Side-chain swaps in a minibinder against ribosomal RNA large subunit methyltransferase H

The starting design was a 76-residue helical minibinder that lay against its target, ribosomal RNA large subunit methyltransferase H from Bacillota, mainly through its first two helices. All structures and binding effects, however plausible, were computed and not measured.

Target: MKITLLAVGSLKEEYFRRAAEEYMMRLAPYAEVKIIEIPEYKTTPSASIANLEQALDREGAAIIKSIPKGSVPIALAIEATPQSSLQFASYLGRLRDSGQGQVCFIIGGSHGLSDAAKRACTDKLSFGPLTLPHQLARIILLEQIYRAFKIMRNEPYHK

Starting design: SKESFIKEILEWAEKIAKLPEEEAKEQFSILLRVFYFAAKRGGEEEDFEEAVKEIIKNFDPSFSIFEKLLEELKNQ

Folding the sequences together gives this model.
Amino acid sequence: MKITLLAVGSLKEEYFRRAAEEYMMRLAPYAEVKIIEIPEYKTTPSASIANLEQALDREGAAIIKSIPKGSVPIALAIEATPQSSLQFASYLGRLRDSGQGQVCFIIGGSHGLSDAAKRACTDKLSFGPLTLPHQLARIILLEQIYRAFKIMRNEPYHK
Amino acid sequence: SKESFIKEILEWAEKIAKLPEEEAKEQFSILLRVFYFAAKRGGEEEDFEEAVKEIIKNFDPSFSIFEKLLEELKNQ
């Protein structure tokens, strides 16, 4: 499988960068995984609603342009029904087995995802009812992908 | 930083503790794994253990579940 994480912003905390590196190493035997970072459009703390919407629209446009051609674009969205690790593994397995082995997970920045970016996605995904900071959401997605490959291969969740 | 690391874990532990028990167990497993890998790569396993003990201290009555999770992480 080819998996792209298309994420707004960078990992600013050193411990998140270390976690991401660990998962990239662990995933290498299972899939070709790439991370594409979209620059976060900076706003001030006092930004108007219109300024926030403009920031989201700029981020959304950049996201849409960056979706790999032929990939299945999937948004990480809190409004989606939460998936267990077993459900997510089944979902990825169905994509792989149906010949849709290029997948693009889309993660918004601190202001979320524009409606246009969400509409460009085939599916929406959530791993729980909690609103996650966008950096943590990226790392949890990597963990869930790793769990999914362990489940699909019937391997112990220890490597 | 150590303070930021512990603060992040504790903030998420508070939110997770409000979930139904089975869902809380799954979310804690994910949280602990993510931060353990960060700590391991940075040589900060002792800081991670300290953060987990703080979680157990502040969010028990499910103390045994967190000790079990910590022990499983240490044995991988």

The binder's second helix crossed two target helices, one carrying Tyr15 to Arg26 and the other Leu136 to Arg147. Its first helix reached Tyr15, Phe16 and the target loop around Leu130. Each variant was compared with the parent, the best design so far. Below, swapped residues are the binder's and the residues they touch are the target's.

The first variant had methionine in place of Glu44, which formed a salt bridge with Arg18. The swap seemed to help predicted binding and was kept. Met44 found no steady partner, so the contacts did not explain the gain.

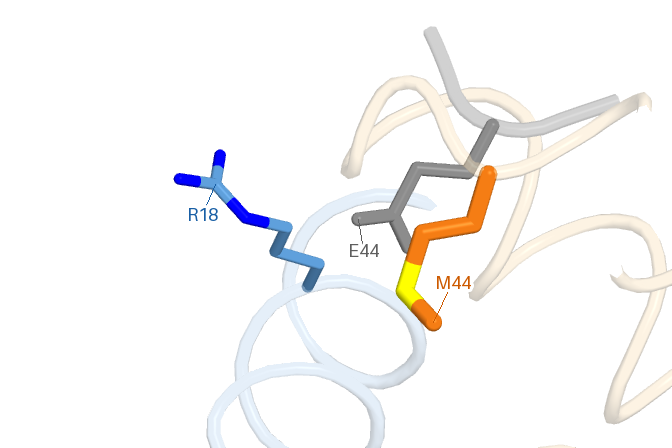
Methionine in place of Glu44 near Arg18, with the old side chain gray, the new one orange and target residues blue. Here and below, any dashes link polar atoms that lie close in one sampled model; the text goes by what most predictions agree on, which may be fewer bonds.

Next came valine in place of Ile30, which rested on Ile140, and threonine in place of Gly42, which grazed Arg18. With both included, the binder was expected to outbind the parent, and both were retained. Val30 still met Ile140, while Thr42 lay against Tyr15 and Arg18, perhaps filling space that glycine left empty. Neither swap was tested alone.

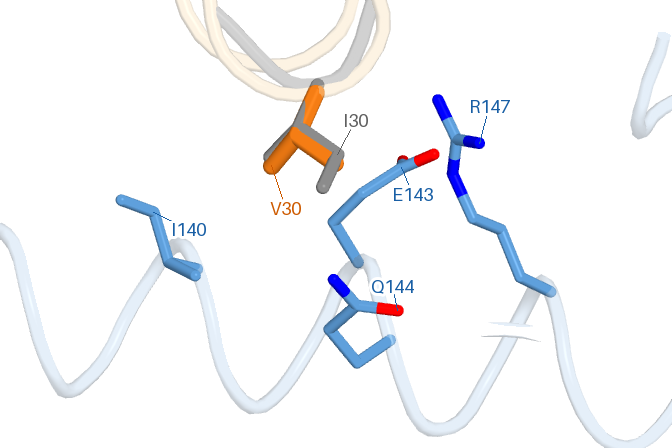
Valine in place of Ile30, with target Ile140, Glu143, Gln144 and Arg147.

The following variant had leucine in place of Glu8 (against Phe16), glutamine in place of Lys15 (against Leu130), histidine in place of Leu31 (no steady contact) and tyrosine in place of Phe37 (against Glu22, Tyr23 and Arg26). Predicted affinity was higher, and this became the parent. Leu8 added Pro133, His31 reached Ile140, and Gln15 and Tyr37 hydrogen-bonded to the Thr131 backbone and Arg26, respectively. Together these may have outweighed the binder's Trp12 losing Leu130, Leu132 and Leu136.

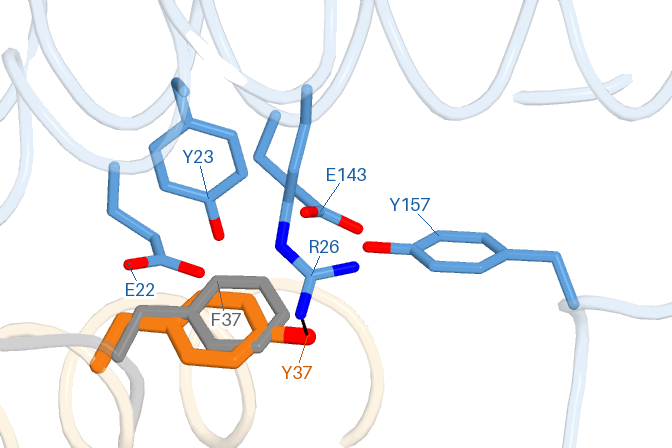
Tyrosine in place of Phe37, with target Glu22, Tyr23 and Arg26.

Aspartate in place of Ser4 and histidine in place of Phe5 changed two partners of Tyr15. They came with isoleucine in place of Val34, which sat among Tyr23, Ile139, Ile140 and Glu143, and methionine in place of Tyr37, the partner of Arg26. Modelled binding was far weaker. No reliable pose emerged, leaving the cause unresolved.

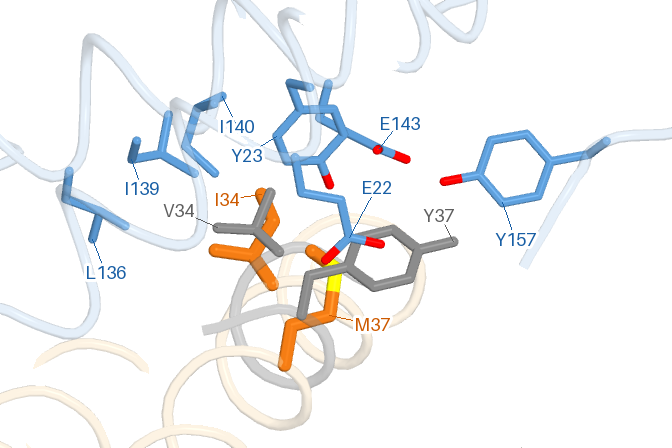
Isoleucine in place of Val34 and methionine in place of Tyr37, with target Glu22, Tyr23, Ile139 and Ile140.

Glycine in place of Ser1, whose backbone hydrogen-bonded to Glu13, was paired with phenylalanine in place of Ser64, which had no steady contact. The prediction showed no real difference, and the parent stayed. Gly1 kept the bond, which needs no side chain, and Phe64 gained no partner.

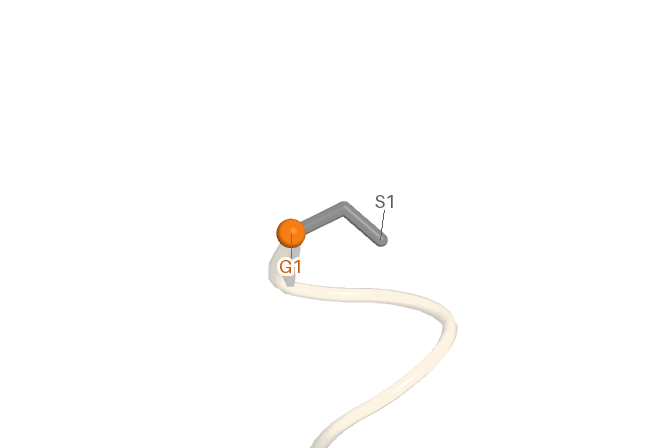
Glycine in place of Ser1, with no target residue near enough to draw.

Phenylalanine in place of Ile16 altered a contact with Leu130. This variant was predicted to bind worse. The ring still met Leu130, but the binder's Leu8 lost Pro133 and its Gln15 no longer lay against Thr131, suggesting that the bulkier group unsettled its neighbours.

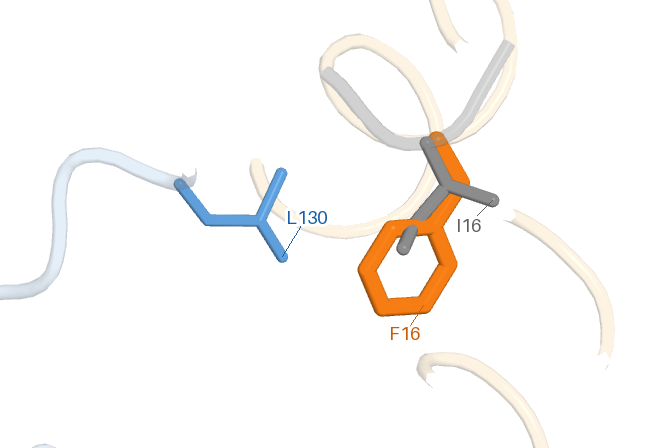
Phenylalanine in place of Ile16, with target Leu130.

Another variant had leucine in place of Ile16 and valine in place of Gln27, both partners of Leu130, with Gln27 also bonded to the Phe127 backbone. It also had aspartate in place of Thr42 (against Glu14, Tyr15 and Arg18) and phenylalanine in place of Met44 (by now against Tyr15). The set appeared to hurt predicted binding severely and gave no dependable pose. Aspartate beside Glu14 might have been repelled, though no swap was isolated.

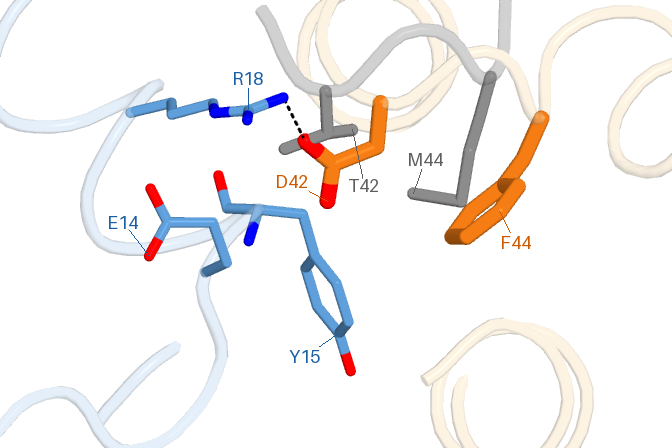
Aspartate in place of Thr42 and phenylalanine in place of Met44, with target Glu14, Tyr15 and Arg18.

Tryptophan in place of Phe5 (against Tyr15) and phenylalanine in place of Tyr37 (bonded to Arg26) were combined with glutamine in place of Arg41 (salt-bridged to Glu21 and Glu22) and arginine in place of Glu72 (no steady contact). So changed, the binder was expected to fall far short of the parent. Trp5 kept Tyr15 and Arg72 grazed Lys159, but Phe37 touched only Ala19 and Gln41 only Arg18. Losing both holds on that target helix may have been costly.

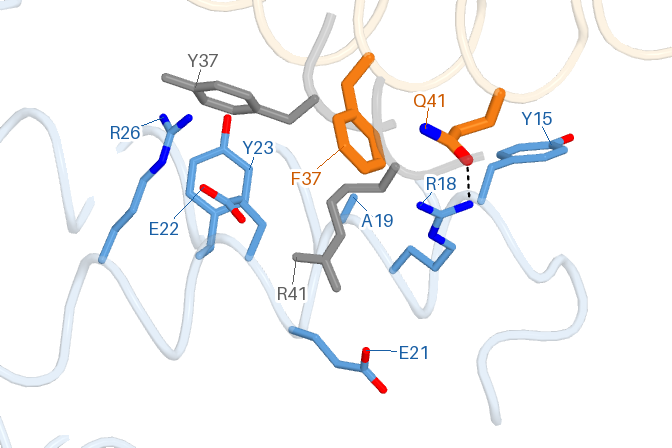
Phenylalanine in place of Tyr37 and glutamine in place of Arg41, with target Arg18, Ala19, Glu21, Glu22 and Arg26.

Lysine in place of Ile16 revisited the Leu130 contact. Computed affinity was lower than the parent's. Lys16 still reached Leu130, but the binder's Gln15 again lost its packing against Thr131. This spot apparently suited a compact, branched hydrophobe better than a ring or a long charged chain.

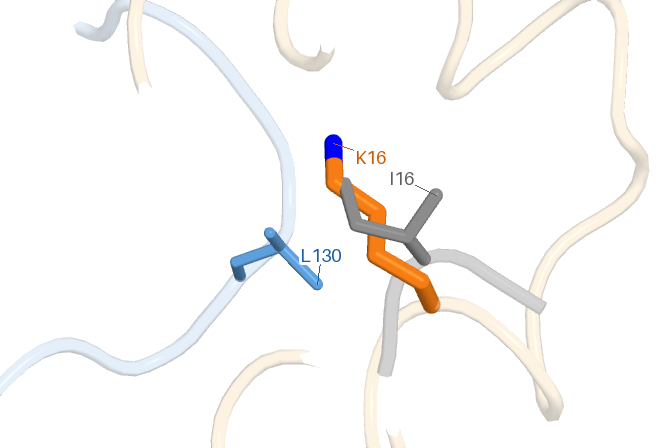
Lysine in place of Ile16, with target Leu130.

Histidine in place of Tyr37 changed the ring lying against Glu22, Tyr23 and Arg26. With it, predicted binding was about the same, and tyrosine remained. His37 kept Glu22 and Tyr23 but lost Arg26, so that hydrogen bond was probably dispensable.

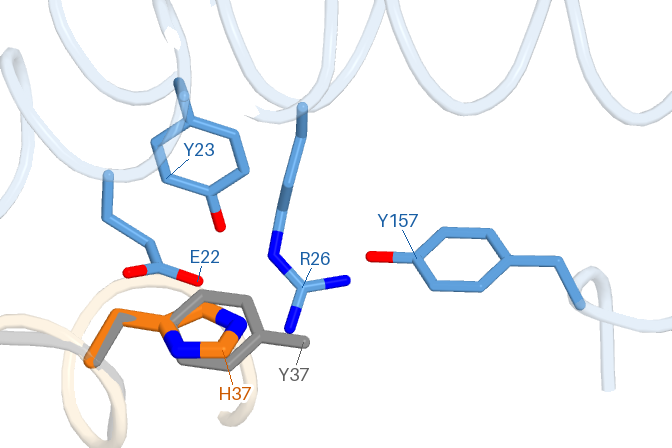
Histidine in place of Tyr37, with target Glu22, Tyr23 and Arg26.

Serine in place of Gln15, isoleucine in place of Leu19 and glutamate in place of Gln27 all changed partners of the Leu130 loop. Alanine in place of Val34, beside Tyr23, Ile139, Ile140 and Glu143, accompanied them. The computed verdict was much worse. Ser15 lost Thr131, Ile19 lost Leu130, Glu27 touched only Gly128, and Ala34 scarcely reached its neighbours. Both the loop and the hydrophobic centre seemed less firmly held.

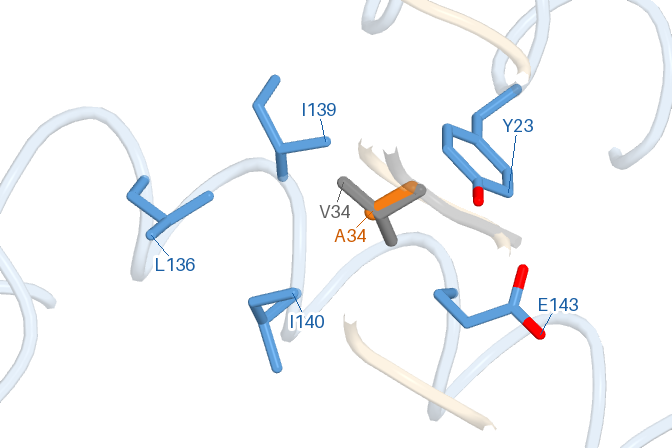
Alanine in place of Val34, with target Tyr23, Ile139, Ile140 and Glu143.

Histidine in place of Arg41 changed the residue that lay on Arg18 and paired with Glu21 and Glu22. The variant was predicted to bind about as well and was not adopted. His41 stayed on Arg18 and hydrogen-bonded to its backbone and to Glu22, which may have compensated for the salt bridges.

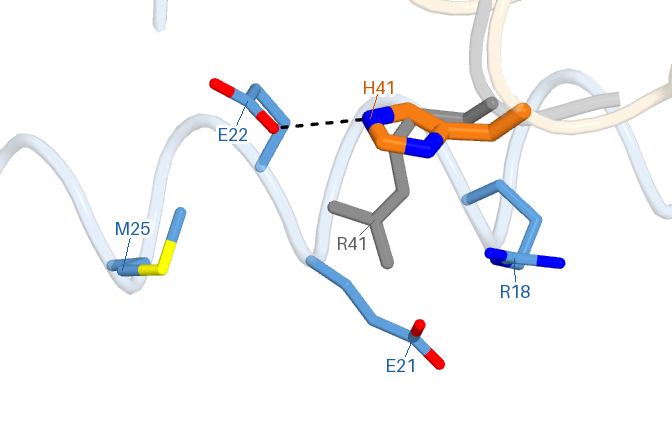
Histidine in place of Arg41, with target Arg18, Glu21 and Glu22.

A further variant had threonine in place of Ser29 (backbone bonded to Arg147), isoleucine in place of Phe35 (against Leu136), tyrosine in place of Thr42 (against Glu14, Tyr15 and Arg18) and lysine in place of Glu72 (no steady contact). These seemed to damage predicted binding badly. The pose was uncertain, so crowding by Tyr42 was only one possible cause.

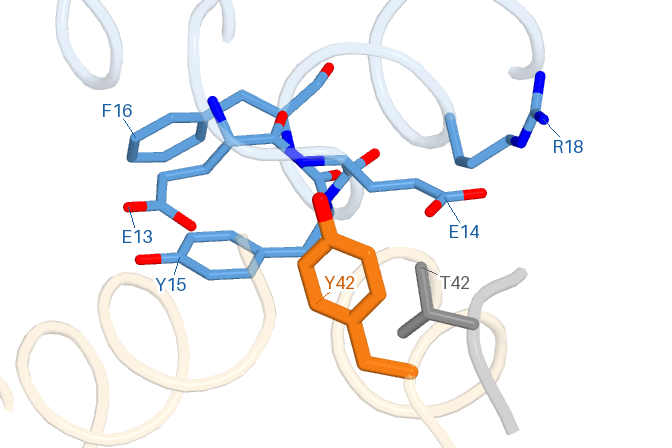
Tyrosine in place of Thr42, laid onto the parent's pose, with target Glu14, Tyr15 and Arg18.

Tryptophan in place of Ser1 (backbone bonded to Glu13) and proline in place of Gln15 (bonded to Thr131) came with tryptophan in place of Val34 (against Ile139 and Ile140) and phenylalanine in place of Tyr37 (bonded to Arg26). Carrying these, the binder was expected to underperform the parent greatly. No trustworthy pose resulted. Proline can disrupt a helix, and tryptophan may have overfilled the valine's site.

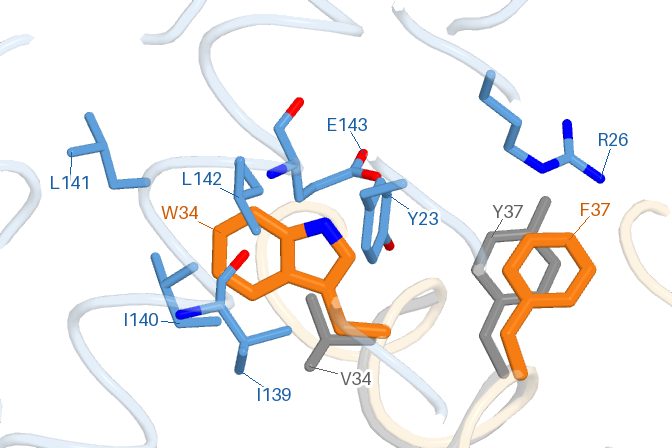
Tryptophan in place of Val34 and phenylalanine in place of Tyr37, laid onto the parent's pose, with target Tyr23, Arg26, Ile139 and Ile140.

Phenylalanine in place of Ser29, whose backbone bonded to Arg147, was tried with alanine in place of Arg41, the partner of Glu21 and Glu22. Predicted affinity was lower. Phe29 met Lys159 instead, Ala41 kept only Arg18, and the binder's Glu26 lost its bonds to Ser85. These lost polar contacts could account for the decline.

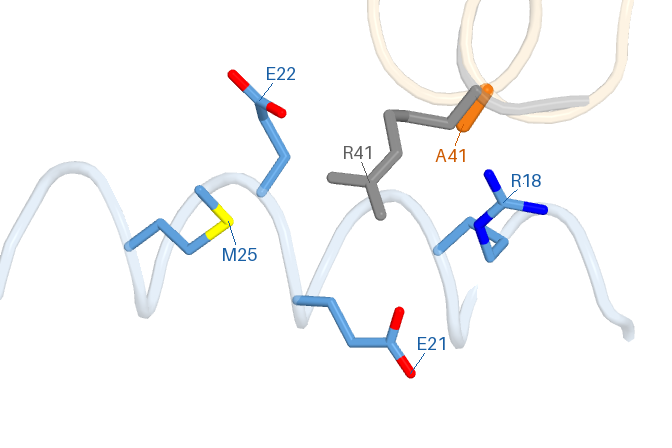
Alanine in place of Arg41, with target Arg18, Glu21 and Glu22.

Arginine in place of Glu72, which had no steady contact, was then tried alone. With it, modelled binding roughly matched the parent's, and glutamate stayed. Arg72 bonded to the Lys159 backbone, probably too peripheral a contact to matter.

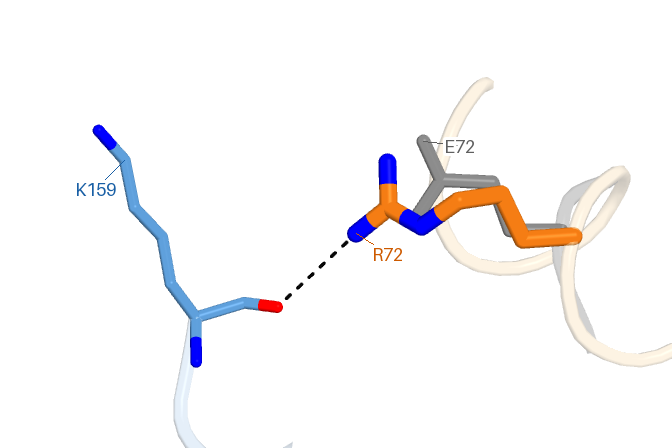
Arginine in place of Glu72, with target Lys159.

Alanine in place of Val34 was also tested singly, at the site bounded by Tyr23, Ile139, Ile140 and Glu143. The prediction came out worse. Ala34 made only a backbone hydrogen bond to Tyr23, suggesting that valine's branched side chain was needed to fill the site.

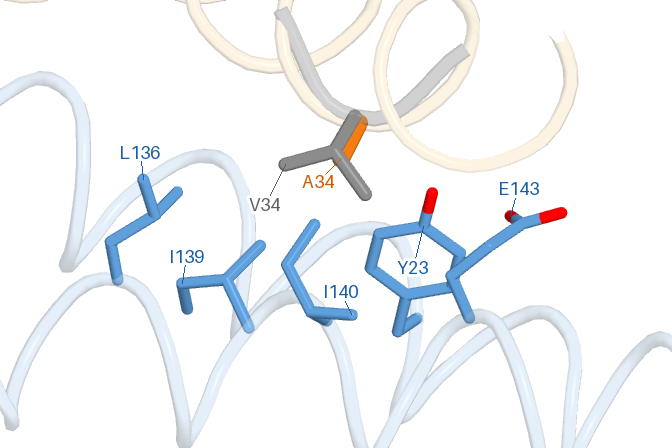
Alanine alone in place of Val34, with target Tyr23, Ile139, Ile140 and Glu143.

Threonine in place of Ser4 and aspartate in place of Ala38, both partners of Tyr15, joined alanine in place of Gln15 (bonded to Thr131) and methionine in place of Arg41 (paired with Glu21 and Glu22). The variant was predicted to bind far worse and lacked a credible pose. Burying a charge at position 38 was one plausible cause among several.

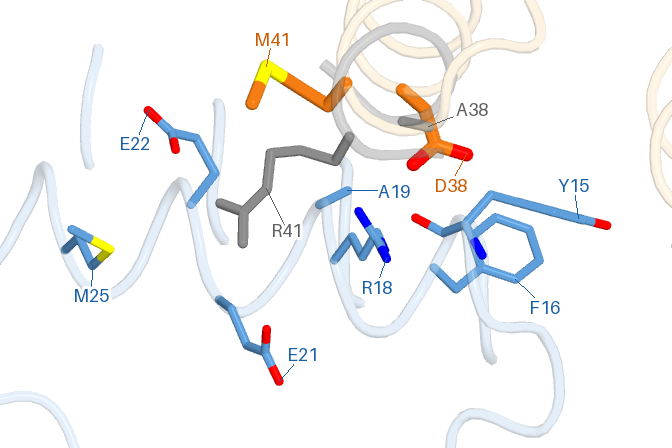
Methionine in place of Arg41 and aspartate in place of Ala38, with target Tyr15, Arg18, Ala19 and Glu22.

Methionine in place of Leu19 (against Pro129 and Leu130) and threonine in place of Gln27 (bonded to Phe127) were combined with phenylalanine in place of His31 (against Ile140) and lysine in place of Arg41 (paired with Glu21 and Glu22). The set seemed to hurt predicted binding sharply. Met19 kept its partners, Phe31 added Leu130 and Leu132, and Lys41 retained Glu22. However, the binder's hydrogen bonds to the Phe127 and Thr131 backbones disappeared, and the added hydrophobic contact apparently did not compensate.

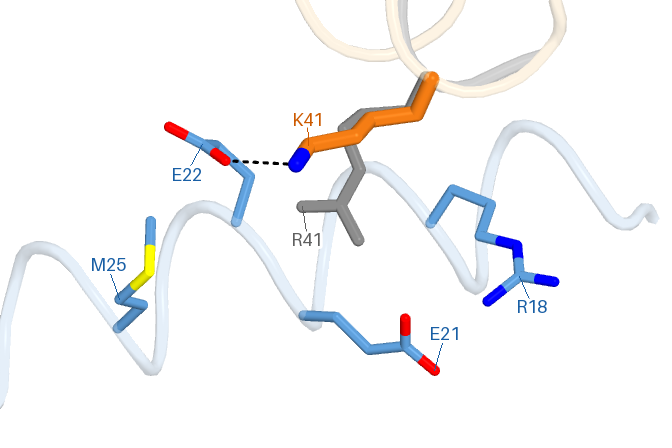
Lysine in place of Arg41, with target Arg18, Glu21 and Glu22.

The best design overall was the third variant, carrying Leu8, Gln15, Val30, His31, Tyr37, Thr42 and Met44. It was predicted to bind far better than the start, with a confidently modelled interface.

Final design: SKESFIKLILEWAEQIAKLPEEEAKEQFSVHLRVFYYAAKRTGMEEDFEEAVKEIIKNFDPSFSIFEKLLEELKNQ

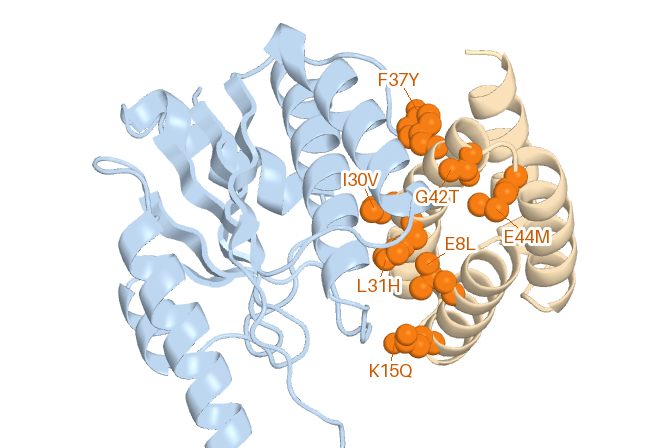
The final complex, with the target pale blue, the binder pale orange and side chains differing from the start as orange spheres.

The predictions favored compact, branched hydrophobes at two binder positions: valine at 34, against the target's Tyr23, Ile139 and Ile140, and isoleucine at 16, against Leu130. On less direct evidence, they favored glutamines at 15 and 27 to bond with the target loop's backbone, and small uncharged residues at 38 and 42 beside Tyr15. Position 37 accepted tyrosine or histidine, and 41 arginine or histidine, each able to contact Glu22. Swaps at 1, 64 and 72 offered little. The predictions argued against alanine at 34, phenylalanine or lysine at 16 and, more tentatively, giving up the loop's hydrogen bonds for extra hydrophobic contact.